# Designing a nanobody against a Bacillota response regulator

This site poses a problem of mixed chemistry: a largely polar loop lies beside helices bearing both greasy and charged side chains. A binder has to cover nonpolar surface while replacing the hydrogen bonds that buried polar groups lose with water.

The target is a response regulator from Bacillota, possibly a single domain of it: MEGFCLLCVSRSDRAGKQKRDISGISEKLEGKRILLAEDNDLNAEIAETLLEEMKAEVIRAEDGSMCVDKLKEKPEGYFDMILMDIQMPNINGYTATKMIRGLKDSKAQIPIIAMTANAYEEDRQKAHEAGMNGFIAKPLDVDEMIRVLGEIMKTGE

The binder is a nanobody (VHH), starting from: DVQLVESGGGLVQPGGSLRLSCAASGRTESIIAMGWFRQAPGKEREFVVAIVNSYVLIDAVSLEGRFTISRDNAKNTVYLQINSLRPEDTAVYYCASIRPGESGDVFDANDFNYWGQGTLVTVSS

In silico complex, binder last:
């Protein structure tokens, strides 16, 4: 007969500060669907965990071609944004972005955020020229993610 | 390693057509991305078209309607059909590929590892 009160006891008082640290971005991301293009299983698990803590639904593509395929398979508006790793086998995130920008419907306008280990100015310029809307440096930093995702979610300006 | 051999260049009149071929040989397993670049006299090499698996990436503003690309995976060969040729299409056309498994931007010539020797297309004025 154990277990009923454990749920009540596990509700701790830490929620105030922790909840405030991510509650703003979680309100914007709840109900949103993010397509994650990442070929490395560990990096994908880290990104998925962080985004799901922020209340987003995450669907992974294991390379750039698969990312384009998954976007095309779903109706317009099914995905709200893409997190795109730059360094993927065969085609990189720049090529995948240019393929997406060439689509004929509203999917071509989807927000795309680069994930890159190289944050040199030339890489930022190249991502912008490919049609990417923002960056997050790897290894992933929660505060940077909140900042960048928050800027992207200012849709309708 | 991979060897690329272009063929099909030549002298044509404006409005004519040419079909370029690029045959790949050697270690060609899993070549995913192949592309065409061209270089006119005195100019830098410029992107024409790439094929990634079944996806075609082309500069639609510059080349729309005149260039058709196809791929024969059994022969490891890419074909570039050029119709309605214009004097400004005069260039050496290069076939290129990205080493299988490597990360590359198909619009950036610097990311291509293997290059053919080129085939000259001359459109008479």

All structures and binding effects here are computed, not measured. Numbering runs sequentially along each chain rather than by an antibody scheme, and residues belong to the binder unless assigned to the target. Each design is built on and compared with the baseline, the best design so far.

## Design 1

By your best estimate, does Tyr55→Ile + Gly104→Ser + Ala109→Glu strengthen, weaken or preserve binding? It strengthens it, by this prediction.

The starting nanobody cannot be placed reliably on the target. Now Ile55 in CDR2 rests against the target's Met99, and Ser104 in CDR3 forms backbone-to-backbone hydrogen bonds with the target's Asn90 and Asn92. Glu109 makes no consistent contact. A nonpolar contact plus backbone pairing plausibly anchors the complex, though no mutation can be credited alone. All three enter the baseline.

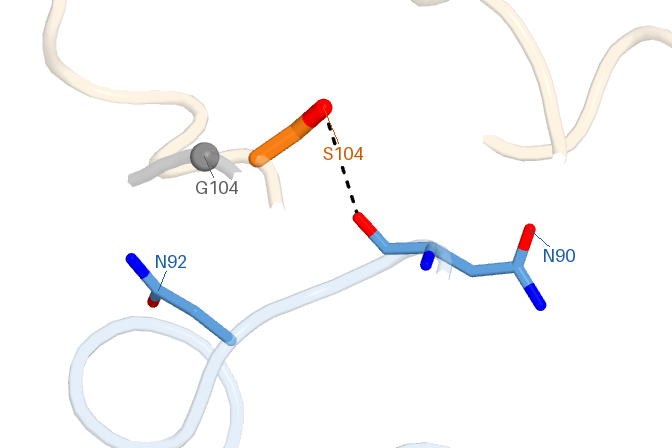
Gly104→Ser beside the target's Asn90 and Asn92, with old side chains gray, new ones orange and target residues blue. Throughout, dashed lines are the polar contacts of just the one model drawn; a bond that most other predictions lack is treated as absent in the text.

## Design 2

Would Val52→Ile + Ser104→Arg + Asp105→Ile count as affinity maturation? No, predicted affinity erodes sharply.

In the baseline, Val52 of CDR2 nestles against the target's Ile91 and Met99, Ser104 pairs with the target loop, and Asp105 hydrogen-bonds to the target's Thr95. The variant has no dependable docking. Isoleucine cannot supply aspartate's side-chain hydrogen bond, and the extra bulk at 52 and 104 may not fit.

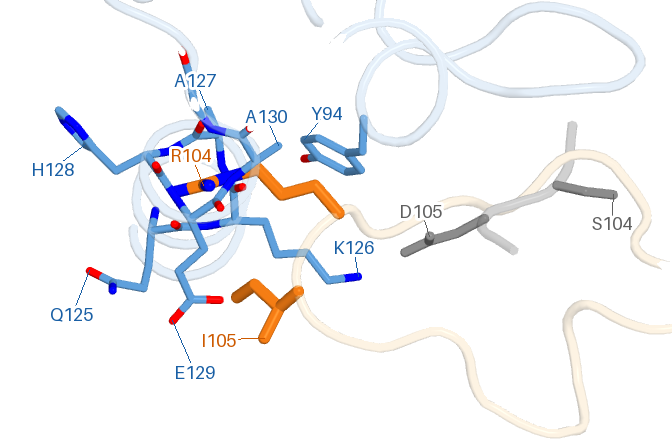
Ser104→Arg + Asp105→Ile laid onto the earlier pose, with target residues including Tyr94 and Lys126.

## Design 3

Would Ser54→Asp + Val56→Ala tighten or loosen the grip on the target? Tighten it, in the model.

Neither CDR2 position touches the target consistently, before or after, so direct contacts do not explain the gain. Both mutations are carried forward.

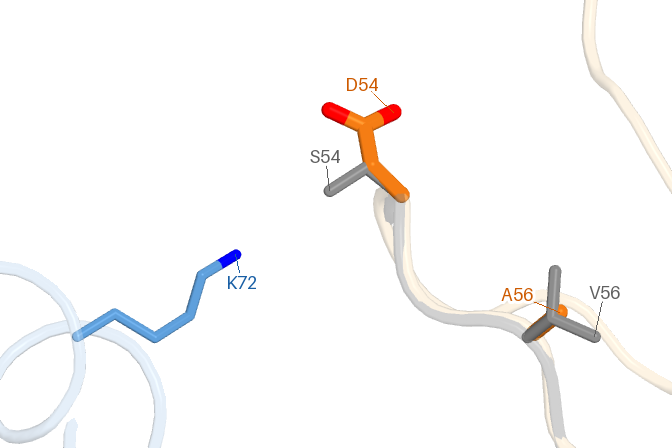
Ser54→Asp + Val56→Ala, shown with the target's Lys72.

## Design 4

Is the Ser103→Val + Asp105→Asn variant expected to keep, gain or lose binding? It is expected to lose a great deal.

Ser103 in CDR3 hydrogen-bonds to the backbone of the target's Met88, and Asp105 to the target's Thr95. After mutation, the model finds no convincing placement. Valine lacks serine's hydroxyl, while asparagine keeps aspartate's shape but drops its charge. Either change could be responsible.

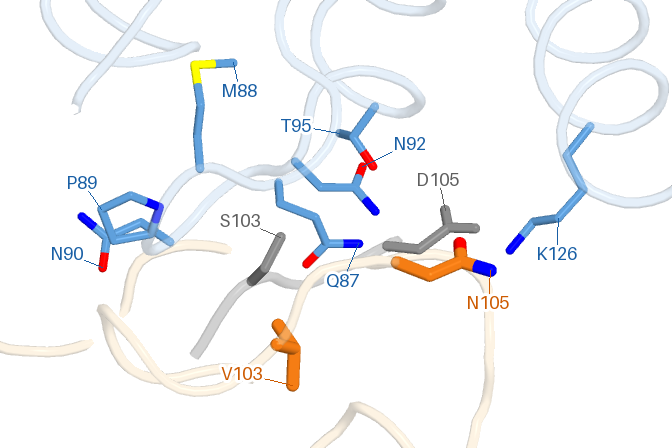
Ser103→Val + Asp105→Asn laid onto the earlier pose, with target residues including Met88 and Thr95.

## Design 5

What verdict would you give Asn53→Gly + Ile58→Tyr + Pro100→Glu + Phe112→Tyr? Favourable; predicted binding goes up.

Gly53 gives up asparagine's faint contact with the target's Ser65 and Asp69. Position 100 still just grazes the target's Asn90, and positions 58 and 112 remain without lasting contacts. The gain appears next door, where Gly101 forms a backbone-to-backbone hydrogen bond with the target's Asn90. Removing proline's ring may let CDR3 settle there, but this is not tested separately. All four join the baseline.

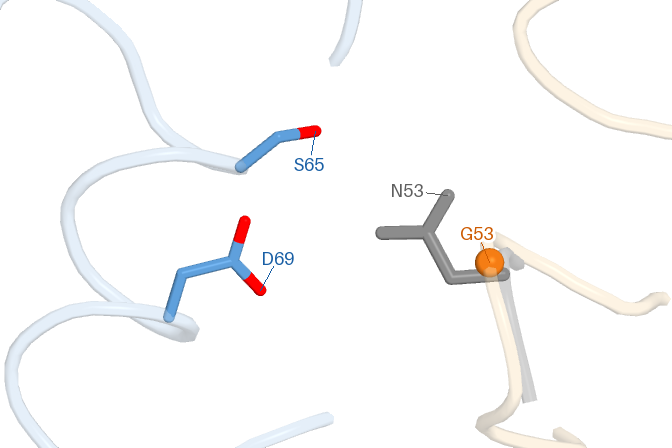
Asn53→Gly near the target's Ser65 and Asp69.

## Design 6

Would you estimate that Glu100→Thr + Ser104→His + Val106→Asn + Phe107→Asp strengthens, weakens or preserves binding? It weakens it greatly, by this estimate.

Thr100 still grazes the target's Asn90, and His104 keeps the backbone pairing while adding hydrogen bonds. Val106 and Phe107 originally lie against the target's Thr95 and Lys98, respectively. Asn106 adds hydrogen bonds to both, Asp107 forms a salt bridge with the target's Lys98, and Asp105 gains one with the target's Lys126. Ser103, however, loses a bond to the target's Gln87.

These new polar contacts may not repay the cost of shedding water and giving up two nonpolar CDR3 side chains.

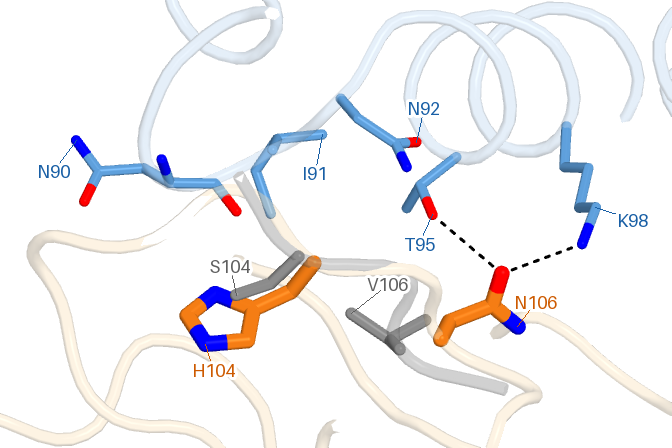
Ser104→His + Val106→Asn among target residues including Asn90, Asn92, Thr95 and Lys98.

## Design 7

Is Ile55→Val + Ser103→Gly an affinity-maturing change? No, modelled affinity falls steeply.

Val55 still meets the target's Met99. Gly103 loses serine's hydrogen bonds to the target's Gln87 and Met88 and only brushes the target's Asn90. Gly101, Glu102 and Ser104 all lose their backbone pairing with that asparagine, although Ser104 now leans on the target loop. This suggests that the Ser103 hydroxyl helps hold CDR3 in register, though the shorter Val55 may contribute too.

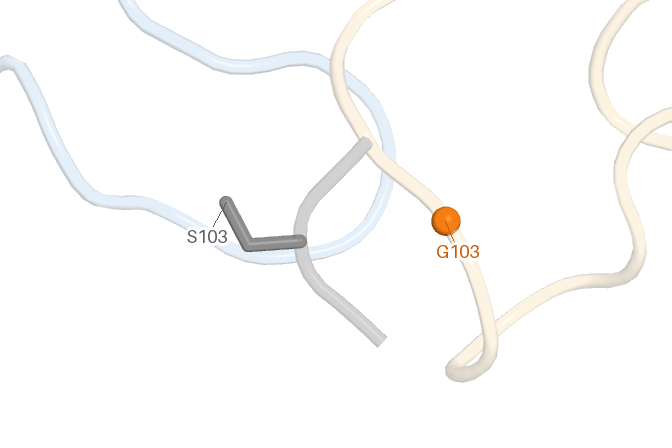
Ser103→Gly, with the old binder laid onto the new pose and no target residue near enough to draw.

## Design 8

Does Glu100→Leu + Val106→Leu tighten or loosen the grip? It is predicted to loosen it drastically.

Glu100 has only a glancing contact with the target's Asn90, while Val106 both sits against the target's Thr95 and hydrogen-bonds to it through the backbone. With the two leucines, no reliable complex emerges. Valine's compact shape may suit that close approach better, or the loop may depend on Glu100.

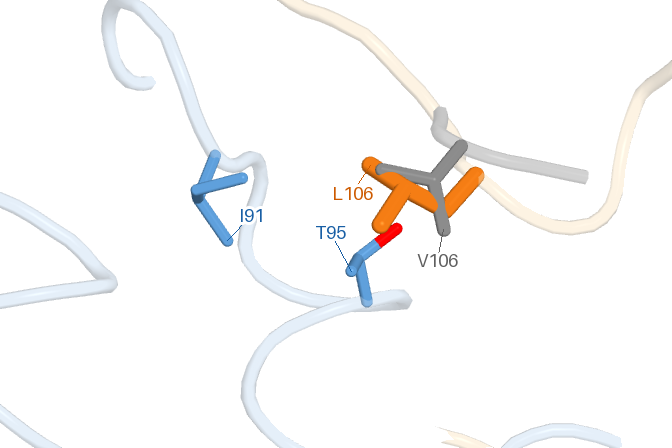
Val106→Leu beside the target's Ile91 and Thr95.

## Design 9

Should Val52→Leu + Ile55→Phe + Gly101→Leu + Phe107→Leu keep, gain or lose binding? A heavy loss is predicted.

The variant has no well-defined placement. Val52 and Ile55, which share the target's Met99, both grow. Gly101 acquires a side chain where its backbone bonds to the target's Asn90, and the ring against the target's Lys98 disappears. Every replacement is hydrophobic, which suggests that greasiness cannot substitute for fit.

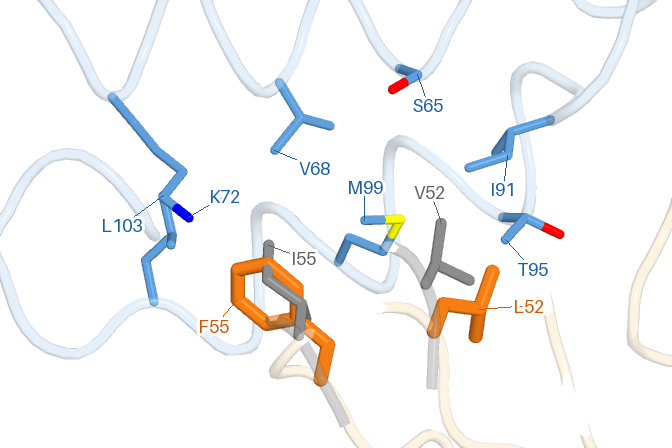
Val52→Leu + Ile55→Phe with target residues including Val68, Ile91 and Met99.

## Design 10

What is your verdict on Gly101→Arg + Glu102→Asp? Strongly unfavourable; computed binding drops.

Arg101 keeps the backbone-to-backbone bond with the target's Asn90 but loses glycine's other bond to it. Asp102 loses its backbone pairing and merely skims the loop. Ser104 gains a bond to the target's Asn90, but Ser103 and Asp105 release the target's Gln87 and Thr95. Side-chain changes can apparently disturb a backbone network, perhaps by reshaping CDR3.

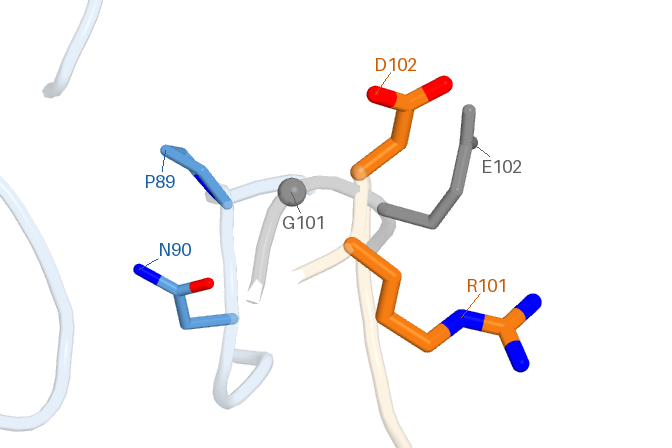
Gly101→Arg + Glu102→Asp beside the target's Pro89 and Asn90.

## Design 11

By your estimate, does Ile55→Leu + Glu100→Asp + Gly101→Ala strengthen, weaken or preserve binding? It weakens it severely, by this prediction.

The mutations look conservative, yet the docking becomes uncertain. Leucine branches differently from the isoleucine on the target's Met99, aspartate shortens position 100, and alanine restricts the backbone that bonds to the target's Asn90. Which matters most is unresolved.

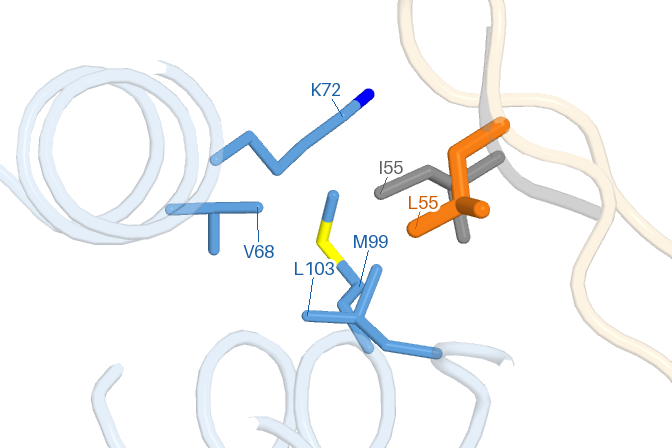
Ile55→Leu with the target's Val68, Lys72, Met99 and Leu103.

## Design 12

Would Ile55→Trp + Leu57→Gln + Glu100→Asn + Gly101→Gln mature affinity? No, predicted affinity erodes badly.

Ile55 and Leu57 in CDR2 cover the target's Met99, with Leu57 also reaching the target's Lys98. The variant finds no settled orientation. Tryptophan may crowd this patch and glutamine makes it more polar, while the other two mutations alter the stretch facing the target's Asn90.

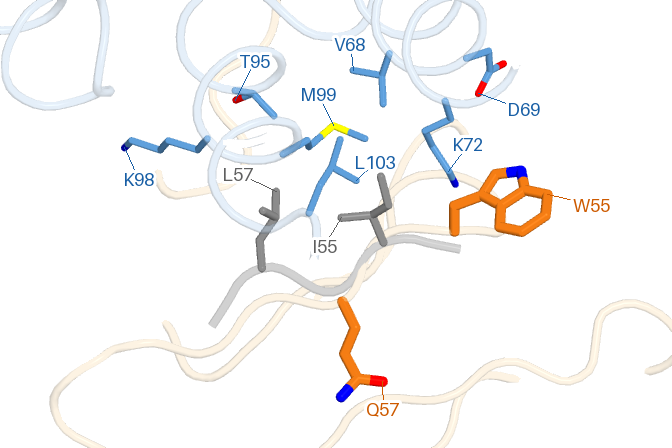
Ile55→Trp + Leu57→Gln laid onto the earlier pose, with target residues including Lys98 and Met99.

## Design 13

Would Leu57→Val + Glu102→Val + Ser103→Thr + Asp105→Ile tighten or loosen the grip? Loosen it greatly, in the model.

No trustworthy complex is predicted. Valine shortens position 57's reach toward the target's Lys98 and Met99, and Ile105 cannot replace aspartate's bond to the target's Thr95. Thr103 keeps a hydroxyl, but branching close to the backbone at 102 and 103 may hinder their approach to the target loop.

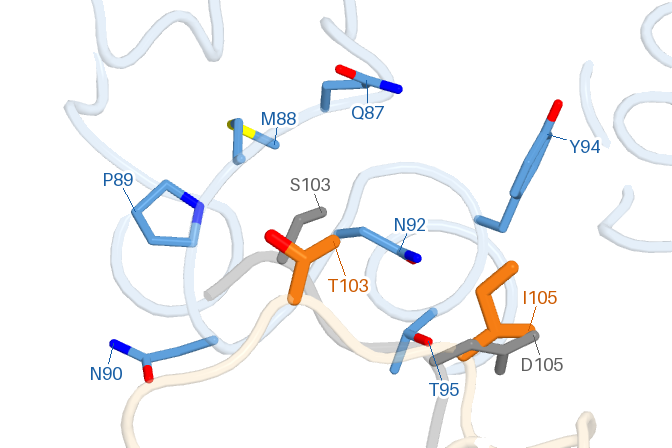
Ser103→Thr + Asp105→Ile with target residues including Gln87, Met88 and Thr95.

## Design 14

Is Ile32→Thr + Val52→Ser + Gly101→Val + Glu102→Arg expected to keep, gain or lose binding? The expected loss is large.

Ile32 in CDR1 lies against the target's Asn90, and Val52 against the target's Ile91 and Met99. Both become smaller and more polar, while two residues that pair with the target's backbone grow. The placement becomes unreliable, plausibly because nonpolar contact and loop pairing suffer together.

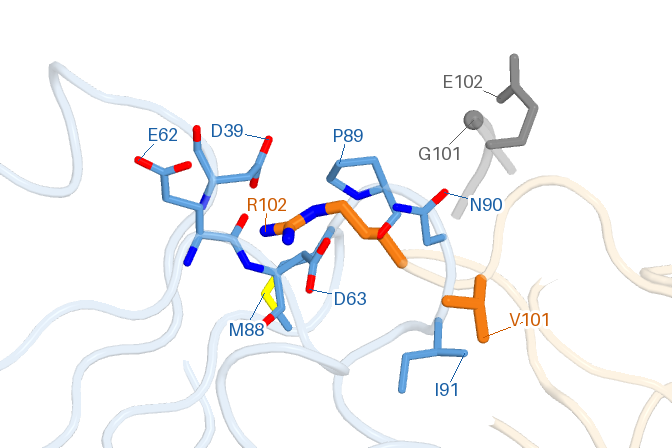
Gly101→Val + Glu102→Arg laid onto the earlier pose, with target residues including Asp63, Pro89 and Asn90.

## Design 15

How would you judge Ser30→Thr + Met34→Ser + Asp108→Ile + Asn110→Gly? Favourably; predicted binding rises.

None of these CDR1 and CDR3 positions holds a persistent target contact in either design. An effect on loop shape is possible, but the contacts offer no explanation. All four are carried forward.

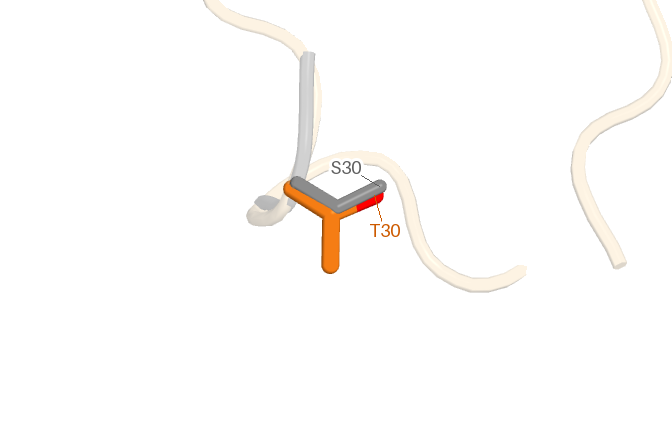
Ser30→Thr, with no target residue near enough to draw.

## Design 16

Does Ala33→Phe + Val52→Thr + Leu57→Pro + Glu100→Gly strengthen, weaken or preserve binding, by your estimate? It weakens it greatly, according to the calculation.

The variant cannot be docked with confidence. Ala33 only just reaches the target's Ile91, where phenylalanine may be too large. Thr52 brings a hydroxyl to a nonpolar contact, Pro57 replaces the leucine over the target's Lys98 and Met99, and Gly100 may slacken CDR3.

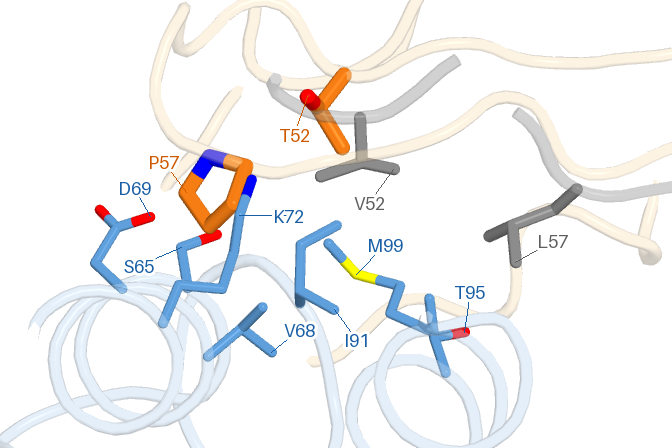
Val52→Thr + Leu57→Pro laid onto the earlier pose, with target residues including Ile91 and Met99.

## What this target wants from a binder

The best design is design 15, which includes the mutations of designs 1, 3 and 5. It has a confidently modelled interface and is predicted to bind far better than the start: DVQLVESGGGLVQPGGSLRLSCAASGRTETIIASGWFRQAPGKEREFVVAIVGDIALYDAVSLEGRFTISRDNAKNTVYLQINSLRPEDTAVYYCASIREGESSDVFIEGDYNYWGQGTLVTVSS

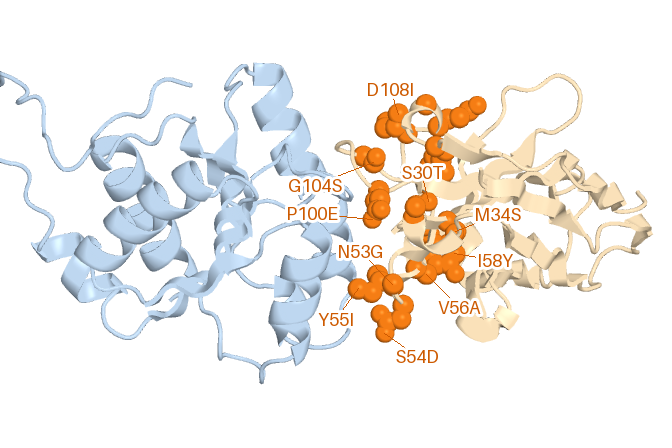
The final complex, with the target pale blue, the binder pale orange and side chains that differ from the start as orange spheres.

Against the target loop, the predictions favor a CDR3 that pairs through its backbone. Gly101, Glu102 and Ser104 bond to the target's Asn90, and Ser104 also to the target's Asn92. Position 103 seems to need a small hydroxyl side chain for the target's Gln87 and Met88, and position 105 a carboxylate for the target's Thr95.

Alongside, they favor well-fitted nonpolar side chains. Val52, Ile55 and Leu57 surround the target's Met99, Ile32 meets the target's Asn90 and Ile91, Val106 rests on the target's Thr95, and Phe107 lies against the target's Lys98. In the final model, Asp54 also forms a salt bridge with the target's Lys72.

The predictions argue against giving Gly101 a side chain, replacing Ser103 or Asp105, resizing the residues around the target's Met99, or trading nonpolar contacts for extra polar ones. Every design mutates several positions, so these preferences are inferred from combinations.